User: How does this nanobody sit on its target, the pyocin activator protein PrtN?

Target: MTTLPATLEQLRRRYDRPCLPLDEVRAEWLPHINSEEHLLKQIRLGRIRLRYTRLHSRKGIPVVYLDDLARWLLSRNPSNTQPAGHLPAFNSNGDTAP

Starting nanobody: EVQLVESGGGLVQPGGSLTLSCAASGSIESIGFMAWYRQAPGKKRELVAGIFRPGFPLYMDSVKGRFTISRDNAKNSVYLQMNSLRAEDTAVYYCAAFVDSDDDWEVYWGQGTLVTVSS

The two are predicted to dock like this:
Amino acid sequence: MTTLPATLEQLRRRYDRPCLPLDEVRAEWLPHINSEEHLLKQIRLGRIRLRYTRLHSRKGIPVVYLDDLARWLLSRNPSNTQPAGHLPAFNSNGDTAP
Amino acid sequence: EVQLVESGGGLVQPGGSLTLSCAASGSIESIGFMAWYRQAPGKKRELVAGIFRPGFPLYMDSVKGRFTISRDNAKNSVYLQMNSLRAEDTAVYYCAAFVDSDDDWEVYWGQGTLVTVSS
């Protein structure tokens, strides 16, 4: 279905840039996270495994290179890695859930 | 919480076309991926096509070029245009909504709609 080179090629066509500001990635892909600071906290805590890089220095803006974005998207691809969605909703033969 | 309302299934001849629709309600900002799965008798449920919130689509190889998934974020709906249908596409088709929860998914399913491709 989808490989890292294919995913990366799709992202390159979509963005036409080698990297994106982290806040742009947040707004587009993780809009439920309200701010860049909150996203950085979730990443530091290991809750979101999205790799970012600070440009030019330790104080530079955080960016996501497209290959790191592609790796993150592949890890989230439900066809490859996601049996977990079976638990509460998939037992819905009891669709008359209380 | 997310509820899904599906429509569009039916009986069609080989080579024909159908459009499946699925509308999601509830926590729509939390839905990062919406998809169609299908399950034929005696087979496991399989991903047919899906689309991330920014409009980035995925297809299984056997439907690529024949099926088109699209997403209307204003209506929080997903559509599957199925063209050039074949007997092997016969299945119950399920809409799924994947809600972001940290680096994990919480999945909500529709009740399914039957697509039958028969001469």

Advisor: The structures and binding effects here are all computed, and none is measured experimentally. Numbering is sequential along each chain.

In the binder's CDR2 loop, F52, P54 and F56 gather around target W29. From CDR3, D100 and W105 hold target R76, while binder F33 and F98 rest against target P78.

User: What does F56L do?

Advisor: Binder F56 lies against target T7, Q10, L11 and W29. Leucine is expected to hurt, so the starting design stays. The mutant cannot be placed reliably on the target, perhaps because a smaller side chain covers too little of this helical patch.

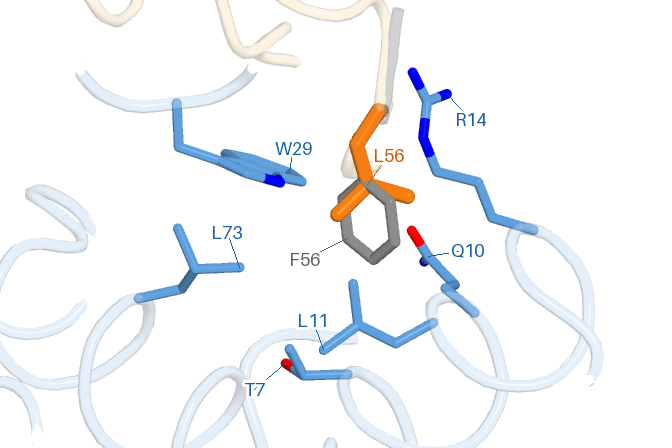
F56L beside target Q10, L11 and W29, with the old side chain gray, the new one orange and target residues blue. These views use one predicted model apiece and draw its polar contacts as dashes; a bond that most other predictions lack is treated as absent in the text.

User: And L58F, in the same loop?

Advisor: Binder L58 touches target M1, T2 and N77. This edit is expected to help and is carried forward. The ring keeps T2 and N77 but loses M1, while binder R45, F56 and W109 gain target L87, R14 and P88, respectively. The benefit may come from better seating overall.

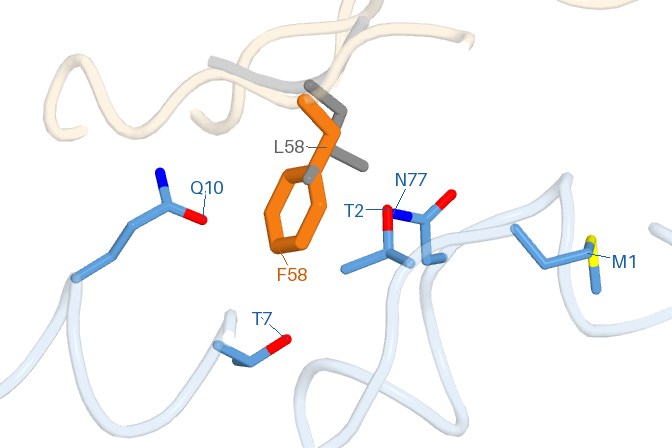
L58F with target M1, T2 and N77.

User: What about adding W105Y?

Advisor: In CDR3, W105 leans on target R76 and hydrogen-bonds to its backbone. Tyrosine is expected to hurt badly and is dropped. No dependable binding arrangement emerges; its single ring probably cannot reproduce the way tryptophan combines a broad face with a hydrogen-bond donor.

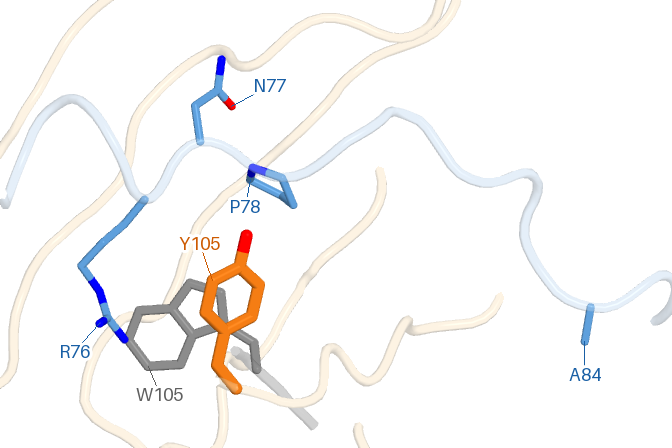
W105Y with target R76, N77 and P78.

User: How does D100S fare?

Advisor: Binder D100 contacts target H32 and forms a salt bridge with target R76. The swap is expected to hurt, so aspartate stays. The mutant's placement is uncertain, plausibly because neutral serine cannot pair with the arginine's charge.

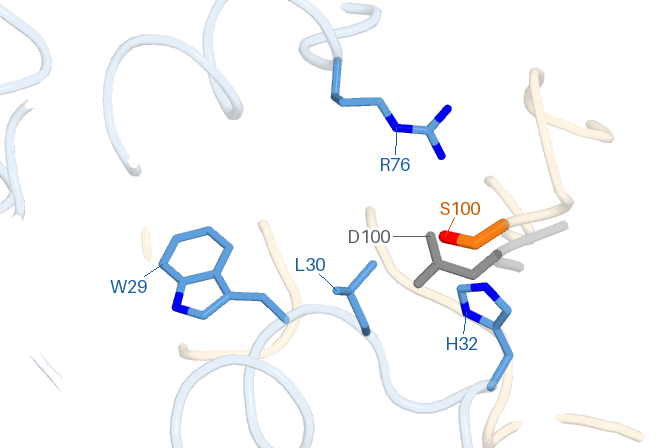
D100S with target H32 and R76.

User: Back in CDR2, what happens with P54Y?

Advisor: Binder P54 nestles against target E28 and W29, its backbone hydrogen-bonded to target R14. Tyrosine is expected to hurt greatly and is not kept. With no trustworthy pose, the cause is a guess: the ring may crowd the site, or the loop may need proline's rigidity.

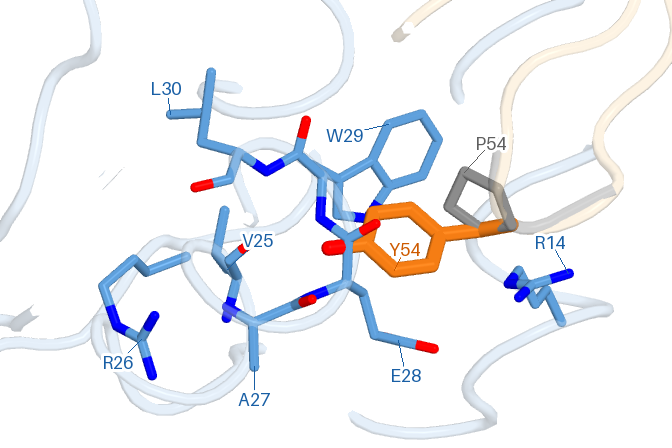
P54Y laid onto the earlier design's pose, with target R14, E28 and W29.

User: And W105S?

Advisor: This replaces the tryptophan that covers target R76 and bonds to its backbone. It is expected to hurt severely, so W105 remains. The mutant has no well-defined position, and serine is probably too short for either job.

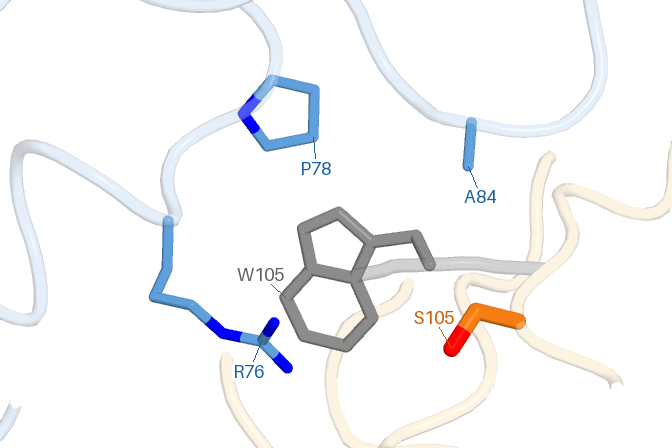
W105S laid onto the earlier design's pose, with target R76, P78 and A84.

User: What does D102Y do in CDR3?

Advisor: Binder D102 touches target R47. Tyrosine is expected to help, making L58F/D102Y the best design so far. It reaches target Q42 and I48 as well as R47. The binder shifts, and its D103 meets target R47 and forms a salt bridge with target R49. This broader CDR3 grip seems to outweigh lost framework contacts with target L87 and P88.

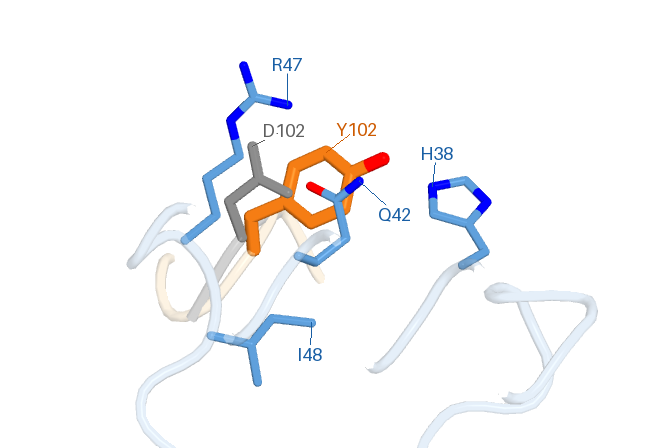
D102Y with target Q42, R47 and I48.

User: How does W105Y behave on that background?

Advisor: Binder W105 still has its packing and backbone hydrogen bond with target R76. The edit is expected to hurt and is set aside. Tyrosine bonds to target T81 instead, and the binder moves, bringing its framework against target L87 and F90. These contacts apparently cannot replace the hold on R76.

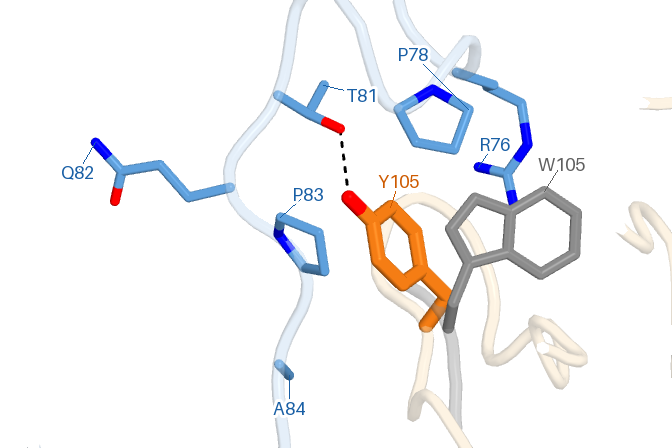
W105Y with target R76, P78 and T81.

User: What about F98V?

Advisor: Binder F98, in CDR3, sits against target P78. Valine is expected to hurt a great deal, so phenylalanine stays. No reliable complex is predicted. Aromatic faces pack well against proline, and valine may fall short of it.

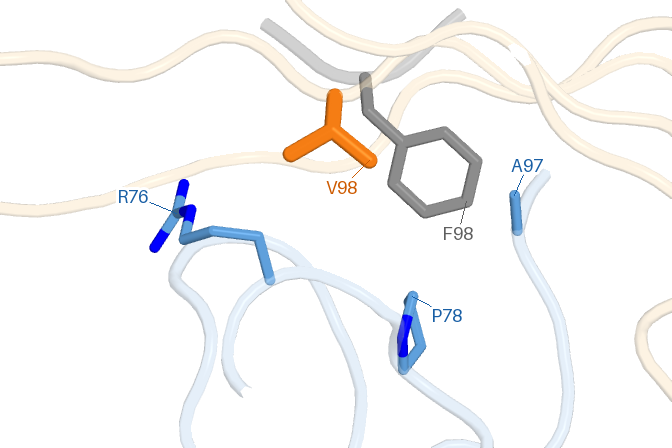
F98V with target R76 and P78.

User: And S101K?

Advisor: Binder S101, also in CDR3, has no consistent target contact. Lysine is expected to help and joins the best design so far. It only grazes target R76, so its own contacts do not explain the gain. The effect may be indirect, since the binder repositions and its Y102 picks up target I33.

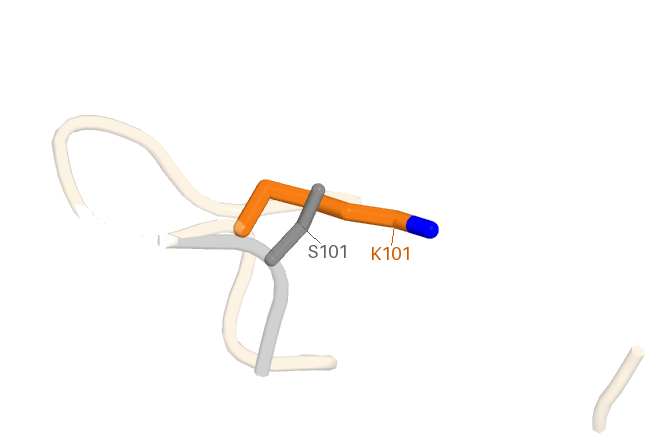
S101K, with no target residue near enough to draw.

User: What happens with W105Q?

Advisor: Binder W105 now touches target P78 as well as R76, and retains its bond to the R76 backbone. Glutamine is expected to hurt and is left out. It preserves both interactions with R76 but loses P78, and binder Y102 lets go of target I33. This suggests that tryptophan's large ring system matters beyond its hydrogen bond.

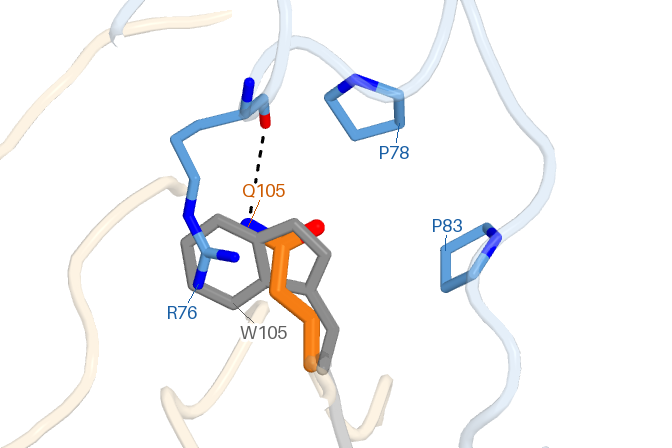
W105Q with target R76, P78 and P83.

User: How does F56L compare with the best design so far?

Advisor: Here binder F56 contacts target Q10, L11, R14, W29 and L73. Leucine is expected to make little difference, and F56 stays. Of those contacts, only Q10 and W29 survive. The same edit is unfavorable in the starting design, so the intervening edits may make the interface less dependent on this ring.

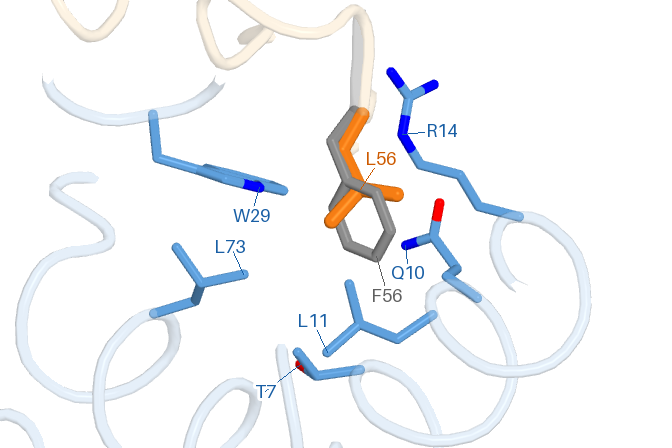
F56L with target Q10, L11, R14, W29 and L73.

User: And nearby F52M?

Advisor: Binder F52 spans target W29, L73, R76 and N77. Methionine is expected to hurt sharply and is discarded. It holds only W29, and the binder shifts, with its V107 meeting target L87. A flexible chain seems unable to bridge these residues as the flat ring does.

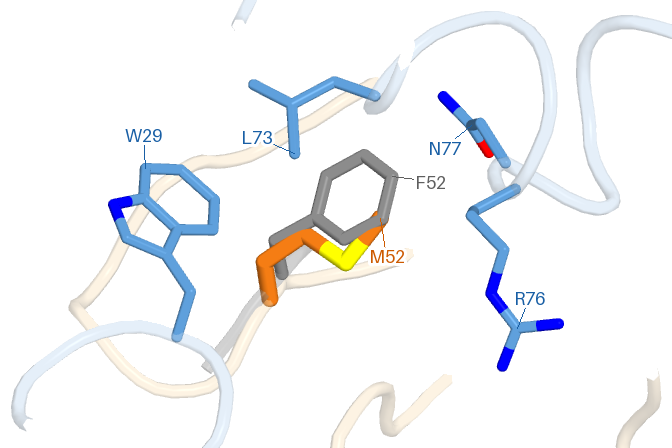
F52M with target W29, L73, R76 and N77.

User: What does F33I do in CDR1?

Advisor: Binder F33 rests on target P78. Isoleucine is expected to help, so it is kept. It still touches P78, and as the pose adjusts, binder F58 trades target T2 for P78. The smaller side chain may leave room for closer packing around that proline.

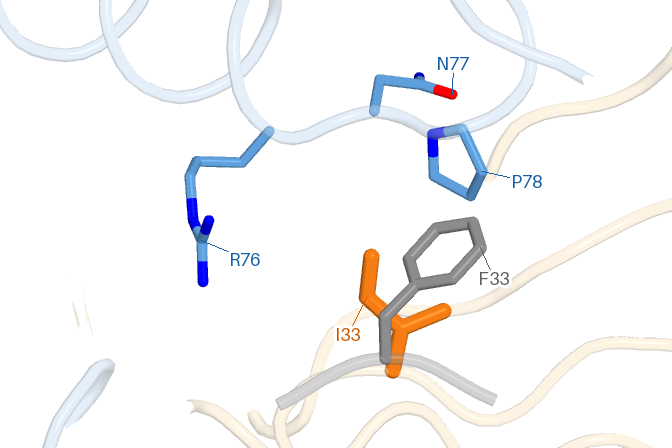
F33I with target R76, N77 and P78.

User: How about Y108N?

Advisor: Binder Y108, in CDR3, makes no lasting contact with the target. Essentially no change is expected, and tyrosine stays. Although the pose moves, asparagine finds no steady partner either, which fits a position that contributes little to the interface.

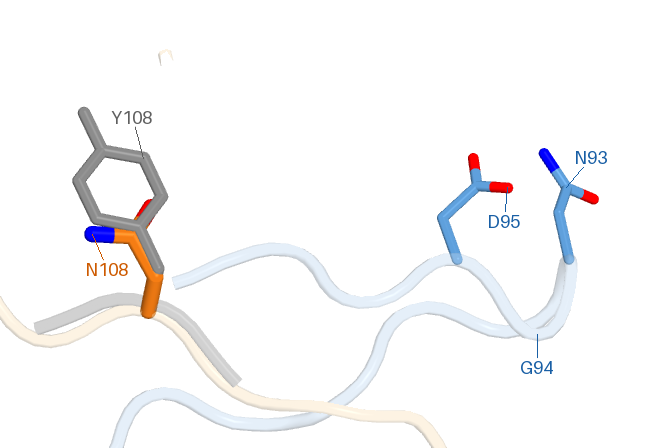
Y108N with target N93, G94 and D95.

User: And P54R?

Advisor: Binder P54 still lies against target E28 and W29, with its backbone bonded to target R14. Arginine is expected to hurt heavily, so proline remains. The mutant keeps those contacts and adds a salt bridge to E28, but puts a positive charge near R14. The binder also shifts, losing the hydrogen bond from its P57 backbone to target Q10. Repulsion may contribute, but neutral tyrosine fares badly too, pointing to a need for proline's compact, rigid shape.

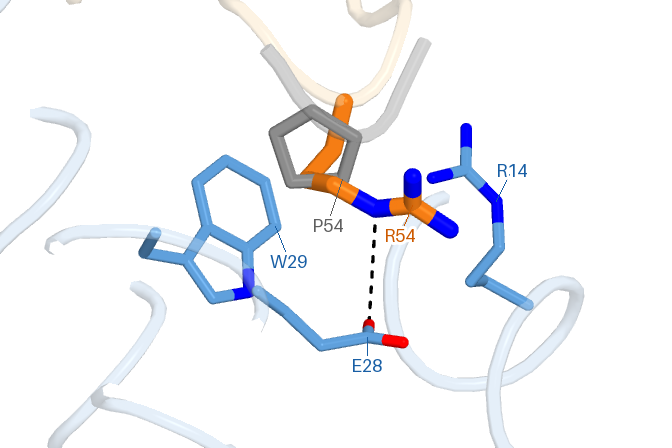
P54R with target R14, E28 and W29.

User: Which design ranks highest overall?

Advisor: The one carrying F33I/L58F/S101K/D102Y. Together, these edits are expected to help greatly relative to the start.

Its sequence: EVQLVESGGGLVQPGGSLTLSCAASGSIESIGIMAWYRQAPGKKRELVAGIFRPGFPFYMDSVKGRFTISRDNAKNSVYLQMNSLRAEDTAVYYCAAFVDKYDDWEVYWGQGTLVTVSS

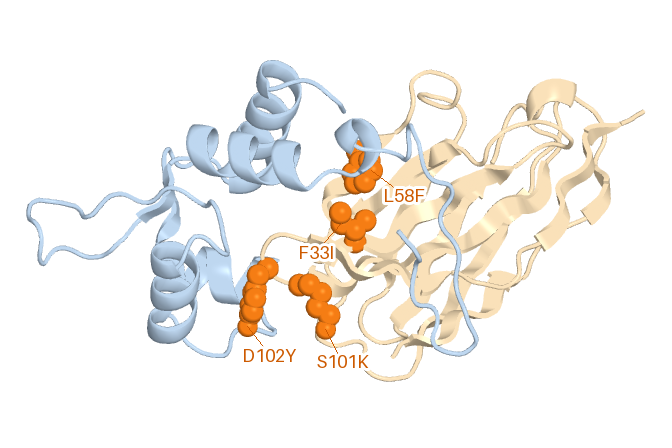
The whole final complex, with the target pale blue, the binder pale orange and side chains that differ from the start as orange spheres.

User: What does PrtN want from a binder?

Advisor: The predictions favor hydrophobic packing around target W29, with an aromatic ring at binder position 52 and proline at 54. Phenylalanine is the safer choice at 56, though leucine is tolerated in one improved background. Around target P78, they favor rings at binder 58 and 98 alongside the smaller isoleucine at 33.

Target R76 is best served by an acidic side chain at binder 100 and tryptophan at 105. Tyrosine at binder 102 extends the interface to target I33, Q42 and I48 while retaining R47, and lysine at binder 101 is favored for less clear reasons.

The predictions argue against bulky replacements for binder P54, removing the charge of D100, or giving up the rings of F52, F98 and W105, even when a substitute offers a hydrogen bond or salt bridge.